The starting design is a 63-residue minibinder with two helices joined by a loop, and modelling finds no convincing way to seat it on its target, a DUF3168 domain-containing protein from Pseudomonadota.

Target sequence: MTESQIYSLIGDLAGGQVYPYVVPLNAQGEPSVSPPWVVFTVVSEVFGDTLCGPAEENSTLQIDVYSRTTDEARSIREQVATALESLQFTQLNKTNGYETDTGLYRATLEIQSQQ

Starting binder: SLSPDDKRFVALLEPQIAELEEVIAALADAIENGEEGEEKKRKYIRALKRYKMIKKRKLRLLQ

Predicted starting complex, target first:
């Protein structure tokens, strides 16, 4: 999976406030847009030699939804999961958090796929 | 060259790169002018790391 592929699927969620790696920042280094927003990161890993054959490439997608409320953050995360069903991912994990710096709730979706 | 999806994604990255350049410059200037504190240093390091990541990904797409 690639960032372009992910963005084509989820880029309209959260009112179009979907960003790779980092939310827009102001001069103080703080978010410059109002919640809700989505940040996504794609990491590709290539495993070395295996006893069973050529190296595998795995991709991990982390999606963080930020909102003033837990309910909104989790609702948008479910919309993300639905939008990504076509990727046929192998593993999906959900976690929740709270950002003390911004006072926002975070709903995280972590997806693994083999490409 | 670039697929339509890649073109759309690059167009997303361009304004983020420009914003990060401004933010990084502003934070570096504040730190140089003696605005010390672990919070501002953490914000600077975070912004710089994200900038490098976004630029690296943009370069990969354009090649």

All structures and binding effects here are computed, not measured. Each step alters the parent sequence, meaning the best design so far. Residues belong to the binder unless marked as the target's.

## Step 1

Can R to Y at position 50, with M to V at 53, be regarded as beneficial? Yes, predicted binding improves greatly, and this becomes the parent sequence. The binder now settles into place, with Y50 against target V22 and V53 against target Y21. Both offer nonpolar surface to a hydrophobic stretch of loop, though this step cannot divide the credit.

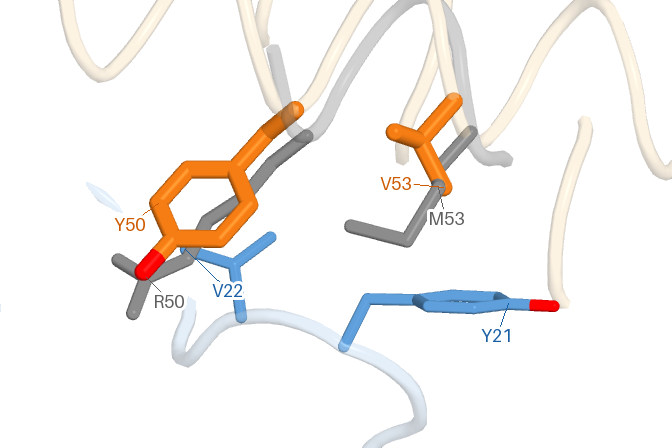
R to Y at 50 and M to V at 53 beside target Y21 and V22, with old side chains gray, new ones orange and target residues blue. Each close-up shows one of several predicted models, with close polar atoms joined by dashes; the discussion ignores those that don't recur across predictions.

## Step 2

Would you expect D to Y at position 6 to destabilise the complex? Yes, it is likely much less stable. D6 hydrogen-bonds to target S4, whereas the variant has no reliable placement. An aromatic ring may be too bulky here.

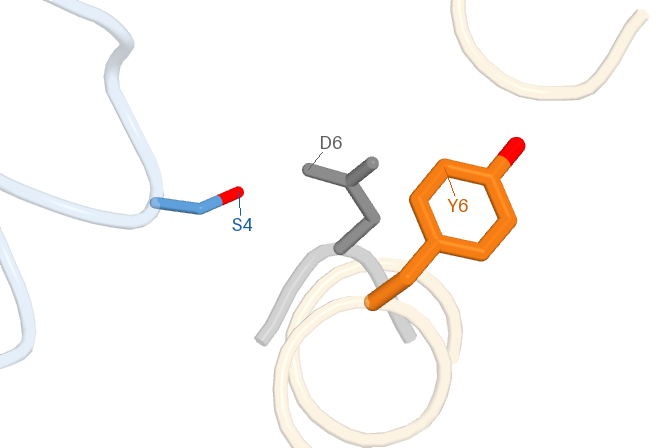
D to Y at 6, overlaid on the parent's pose, beside target S4.

## Step 3

Before L to F at position 12 goes on the order sheet, does it hurt binding? Yes, predicted binding suffers badly. L12 nestles against target Y7 and P20; with phenylalanine, docking becomes uncertain. Both are hydrophobic, so shape probably matters.

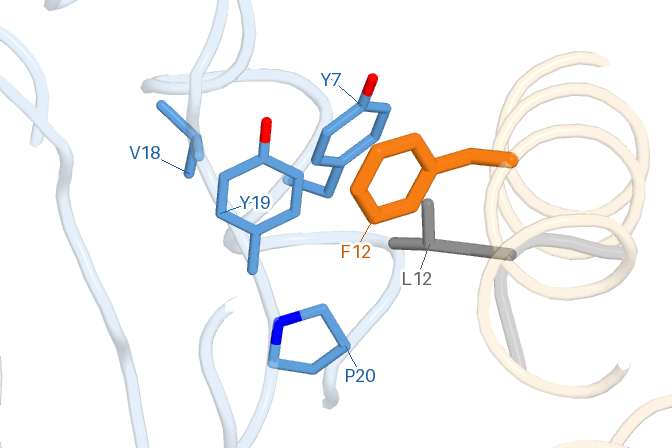
L to F at 12 near target Y7, V18, Y19 and P20.

## Step 4

Does Q to Y at position 16 weaken or strengthen the grip? It weakens the predicted grip sharply. Q16 hydrogen-bonds to the backbone of target P20 and V22, and the variant finds no definite seat. Tyrosine presumably cannot reproduce the amide's arrangement of donor and acceptor.

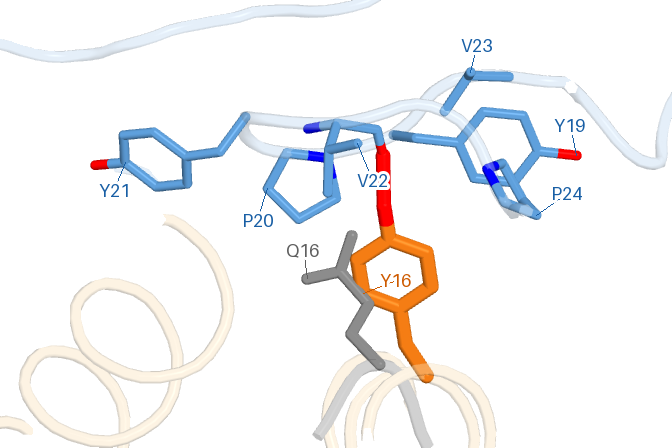
Q to Y at 16 beside target Y19 through P24.

## Step 5

How do F to N at position 9, L to G at 13 and L to T at 27 change binding? They severely erode predicted binding. In the parent, F9 covers target E3, S4, P20 and F40, L13 meets target P20 and Y21, and L27 touches target Q28. The variant cannot be placed reliably, plausibly because it sheds nonpolar surface and glycine loosens the helix.

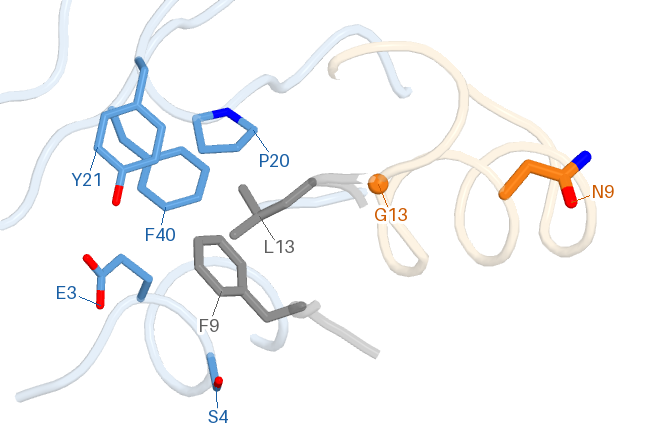
F to N at 9 and L to G at 13, overlaid on the parent's pose, with target E3, S4, P20, Y21 and F40.

## Step 6

Can E to N at position 19, with Y to R at 50, be considered beneficial? No, the pair is predicted to be inconsequential, so the parent stays. N19 keeps the hydrogen bond to target L25's backbone but gives up packing against target P24 and L25. Arginine, like tyrosine, touches target V22. Either both swaps are neutral or they cancel.

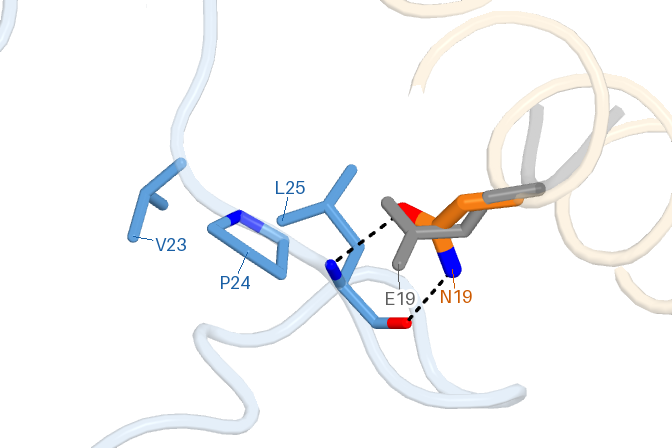
E to N at 19 beside target V23, P24 and L25.

## Step 7

Would you expect E to N at position 19 alone to destabilise the complex? No, it is likely stabilised, and N19 joins the parent sequence. Despite reduced packing, the bond to target L25's backbone persists, and a shorter, neutral amide may suit that spot. Comparison with step 6 also implies that tyrosine beats arginine at 50.

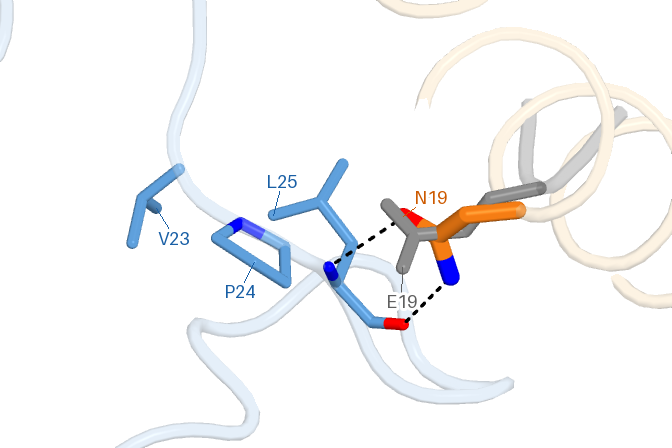
E to N at 19 with target V23, P24 and L25.

## Step 8

Before we order D to N at position 6, L to A at 12 and L to F at 20, do they hurt? Yes, predicted binding suffers greatly. N6 still bonds to target S4, and F20 presses on target V22 and L25, which leucine only grazes. However, A12 no longer reaches target P20, a loss that may outweigh the added contacts.

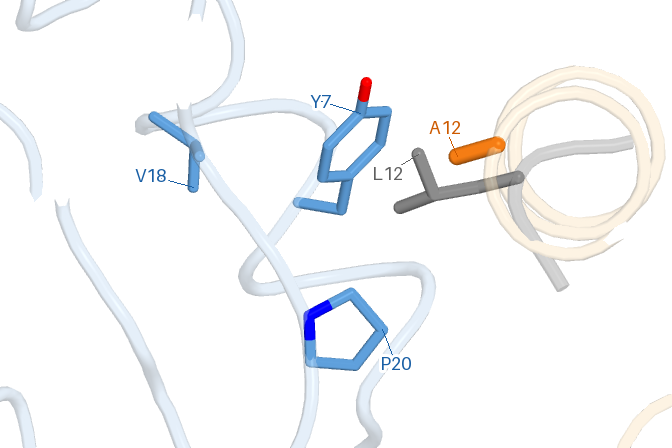
L to A at 12 near target Y7, V18 and P20.

## Step 9

Do F to N at position 9 and Q to L at 16 weaken or strengthen the grip? The modelled grip is far weaker, with no dependable docking. The ring spanning target P20 and F40 disappears, and leucine's side chain cannot make Q16's hydrogen bonds. Either loss might suffice.

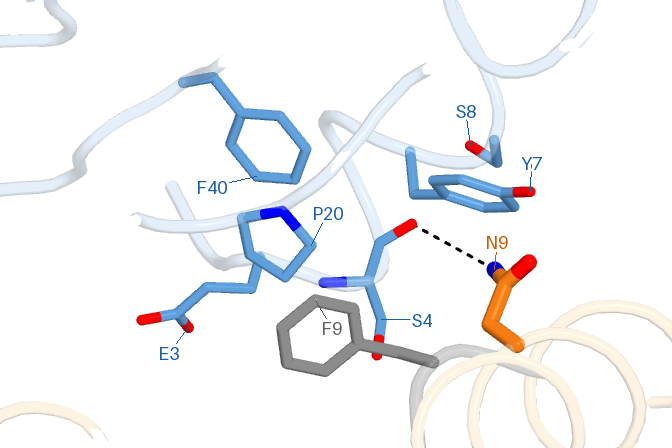
F to N at 9 among target E3, S4, Y7, S8, P20 and F40.

## Step 10

How do Q to Y at position 16 and R to W at 57 change binding? They erode predicted binding heavily, leaving no clear pose. Tryptophan cannot replace R57's salt bridge to target E3, but Y16 already fails alone, so we learn little about 57.

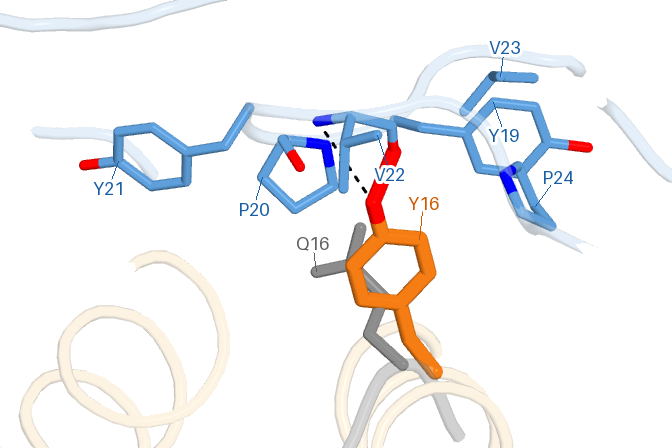
Q to Y at 16 alongside target Y19 through P24.

## Step 11

Can F to W at position 9, L to T at 27 and E to S at 39 count as beneficial? No, they are predicted to be very detrimental. W9 keeps phenylalanine's partners and adds target Y7, T27 leaves target Q28, and position 39 has no lasting contact either way. Meanwhile Q16 loses hold of target P20, perhaps because the larger ring displaces the helix.

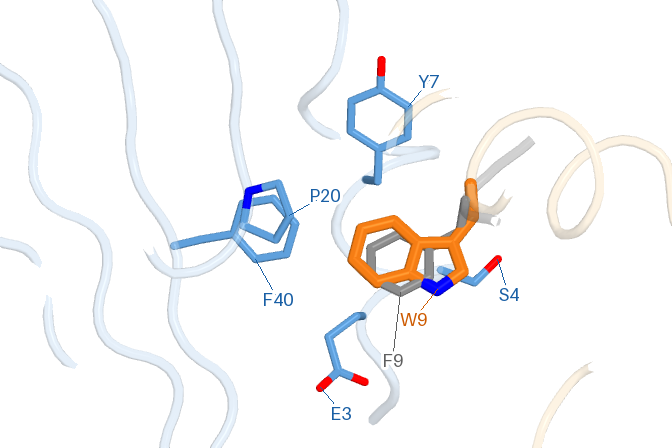
F to W at 9 among target E3, S4, Y7, P20 and F40.

## Step 12

Would you expect D to E at position 6, E to Q at 14 and Y to L at 44 to destabilise the complex? No, it is likely stabilised, and all three enter the parent sequence. Position 6 trades its hydrogen bond to target S4 for packing, and D5 now touches target S8. Positions 14 and 44 stay off the target. Glutamate and leucine favor helices more than the residues they replace, which may help, but no swap is isolated.

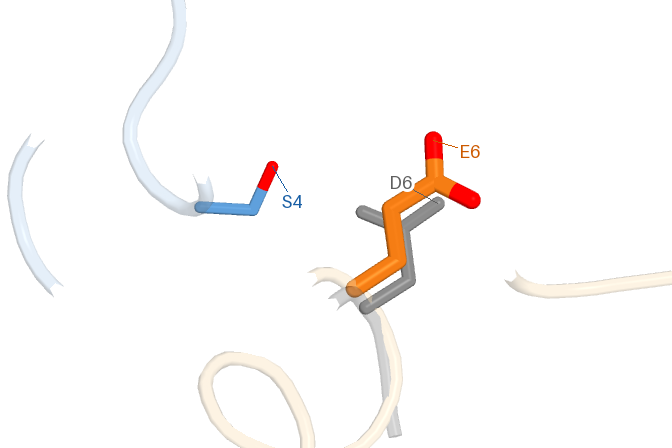
D to E at 6 beside target S4.

## Step 13

Before we order K to Q at position 7 and I to A at 45, do they hurt? No, they are predicted to be essentially neutral, and the parent stays. Neither position steadily engages the target before or after.

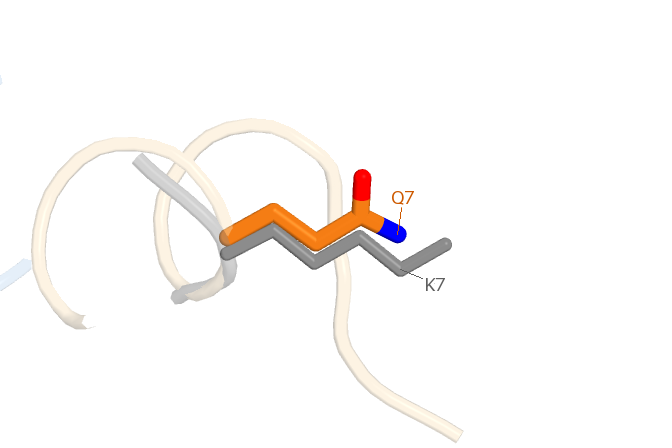
K to Q at 7, with no target residue close enough to draw.

## Step 14

Do K to Q at position 7, R to E at 46 and K to M at 49 weaken or strengthen the grip? Neither: the predicted grip is essentially unchanged, and none is kept. Positions 7 and 49 remain out of contact. R46's bond to the backbone of target G29 disappears, but K43 switches its own bond there from target Q28, possibly compensating.

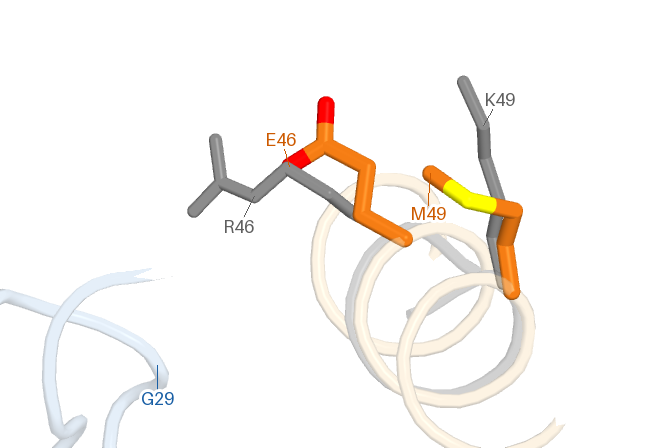
R to E at 46 and K to M at 49, with target G29.

## Step 15

How do L to F at position 12, Q to M at 16 and R to L at 46 change binding? Predicted binding erodes sharply. F12 adds target Y19 to leucine's contacts, M16 touches target P20 without glutamine's hydrogen bonds, and L46 releases target G29. Since R46 looks dispensable in step 14, suspicion falls on 12 and 16.

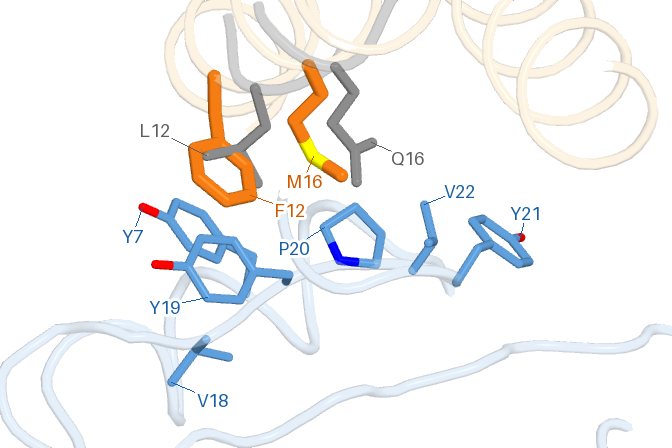
L to F at 12 and Q to M at 16, with target Y7 and V18 through V22.

## Step 16

Can P to A at position 15 be regarded as beneficial? No, it is predicted to be highly detrimental. Neither residue holds the target, yet the binder shifts: F9 leaves target F40 for target Y7, and Q16 loses its bond to target P20. Proline may shape the first helix in a way that aligns these side chains.

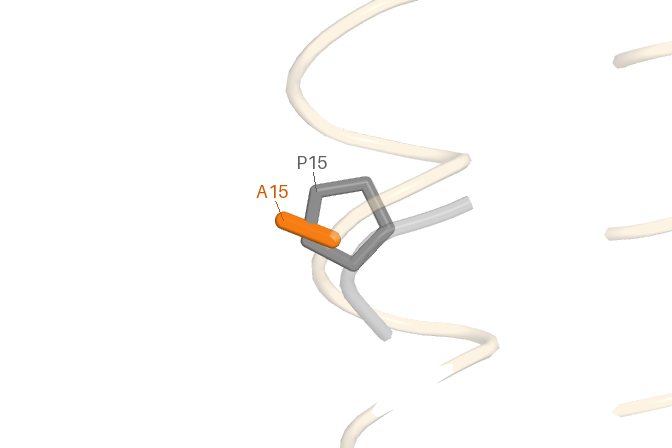
P to A at 15, with no target residue within drawing range.

## Step 17

Would you expect P to A at position 15, with G to V at 37, to destabilise the complex? Yes, it is likely much destabilised. Neither site makes lasting target contact, but the binder shifts again, with the same losses at F9 and Q16. The valine in the connecting loop brings no rescue.

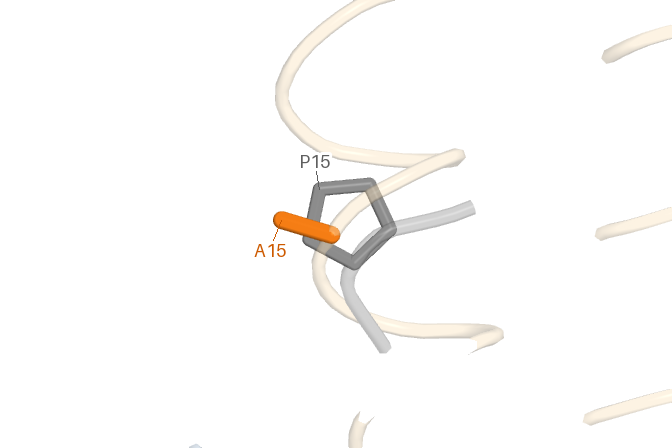
P to A at 15, with no target residue near enough to show.

## Step 18

Before we order V to Y at position 23, L to H at 27 and R to H at 46, do they hurt? Yes, predicted binding suffers severely. Y23 adds target A27 and G29 to valine's contact with target L25. H27 trades packing against target Q28 for a bond to target A27's backbone, and H46 releases target G29. Farther away, F9 loses target F40, so bulk at one end may disturb the other.

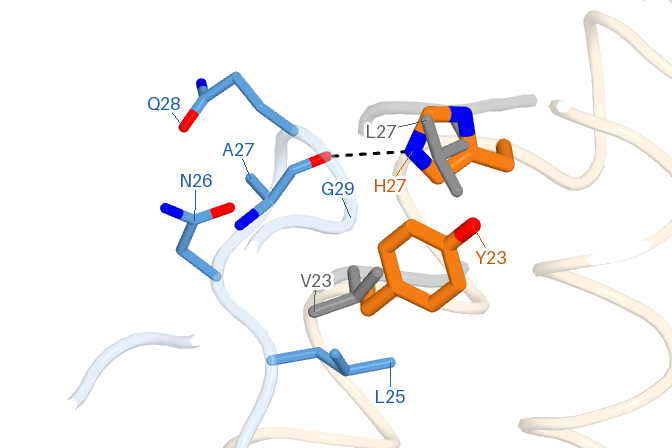
V to Y at 23 and L to H at 27 beside target L25 through G29.

## Step 19

Does L to E at position 59 weaken or strengthen the grip? It greatly weakens the predicted grip. Neither residue steadily touches the target, so direct contacts cannot explain this. Still, F9 loses target F40 and Q16 loses target P20, suggesting that leucine may support the binder's own fold.

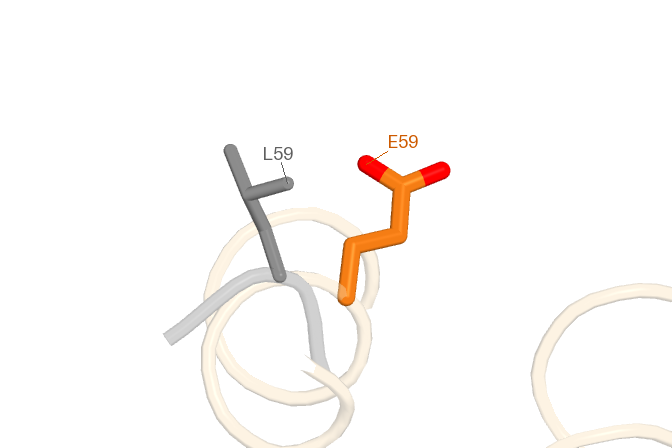
L to E at 59, with the old binder overlaid on the new pose and no target residue close enough to draw.

## What this target wants

The best design comes from step 12 and carries the swaps of steps 1, 7 and 12. It is predicted to bind far better than the start, through a confidently modelled interface.

Final binder: SLSPDEKRFVALLQPQIANLEEVIAALADAIENGEEGEEKKRKLIRALKYYKVIKKRKLRLLQ

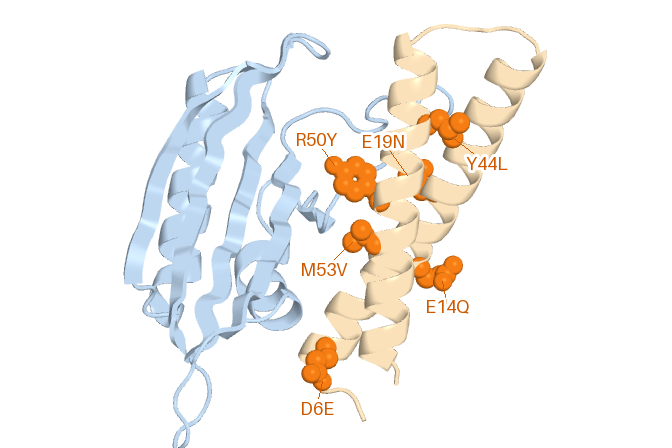
The final complex, with the target pale blue, the binder pale orange and side chains that differ from the start as orange spheres.

The predictions favor a first helix fitted closely around target P20, with phenylalanine at 9, leucine at 12 and glutamine at 16, whose amide bonds to the backbone of target P20 and V22. At 19, they prefer asparagine to glutamate for bonding to target L25's backbone.

On the second helix, the favored design covers target Y21 and V22 with an aromatic Y50, joined at target Y21 by the aliphatic V53 and I54. Salt bridges from K43 to target E30 and from R57 to target E3 flank this patch, though their individual worth is untested.

The predictions tolerate the changes in steps 13 and 14, at 7, 45, 46 and 49. They argue against aromatic rings at 6, 12 or 16 and, less directly, against resizing 9 or enlarging 23. They also favor keeping P15 and L59, although neither holds the target. Extra contacts offer little in these models when the fit of F9 and Q16 is lost.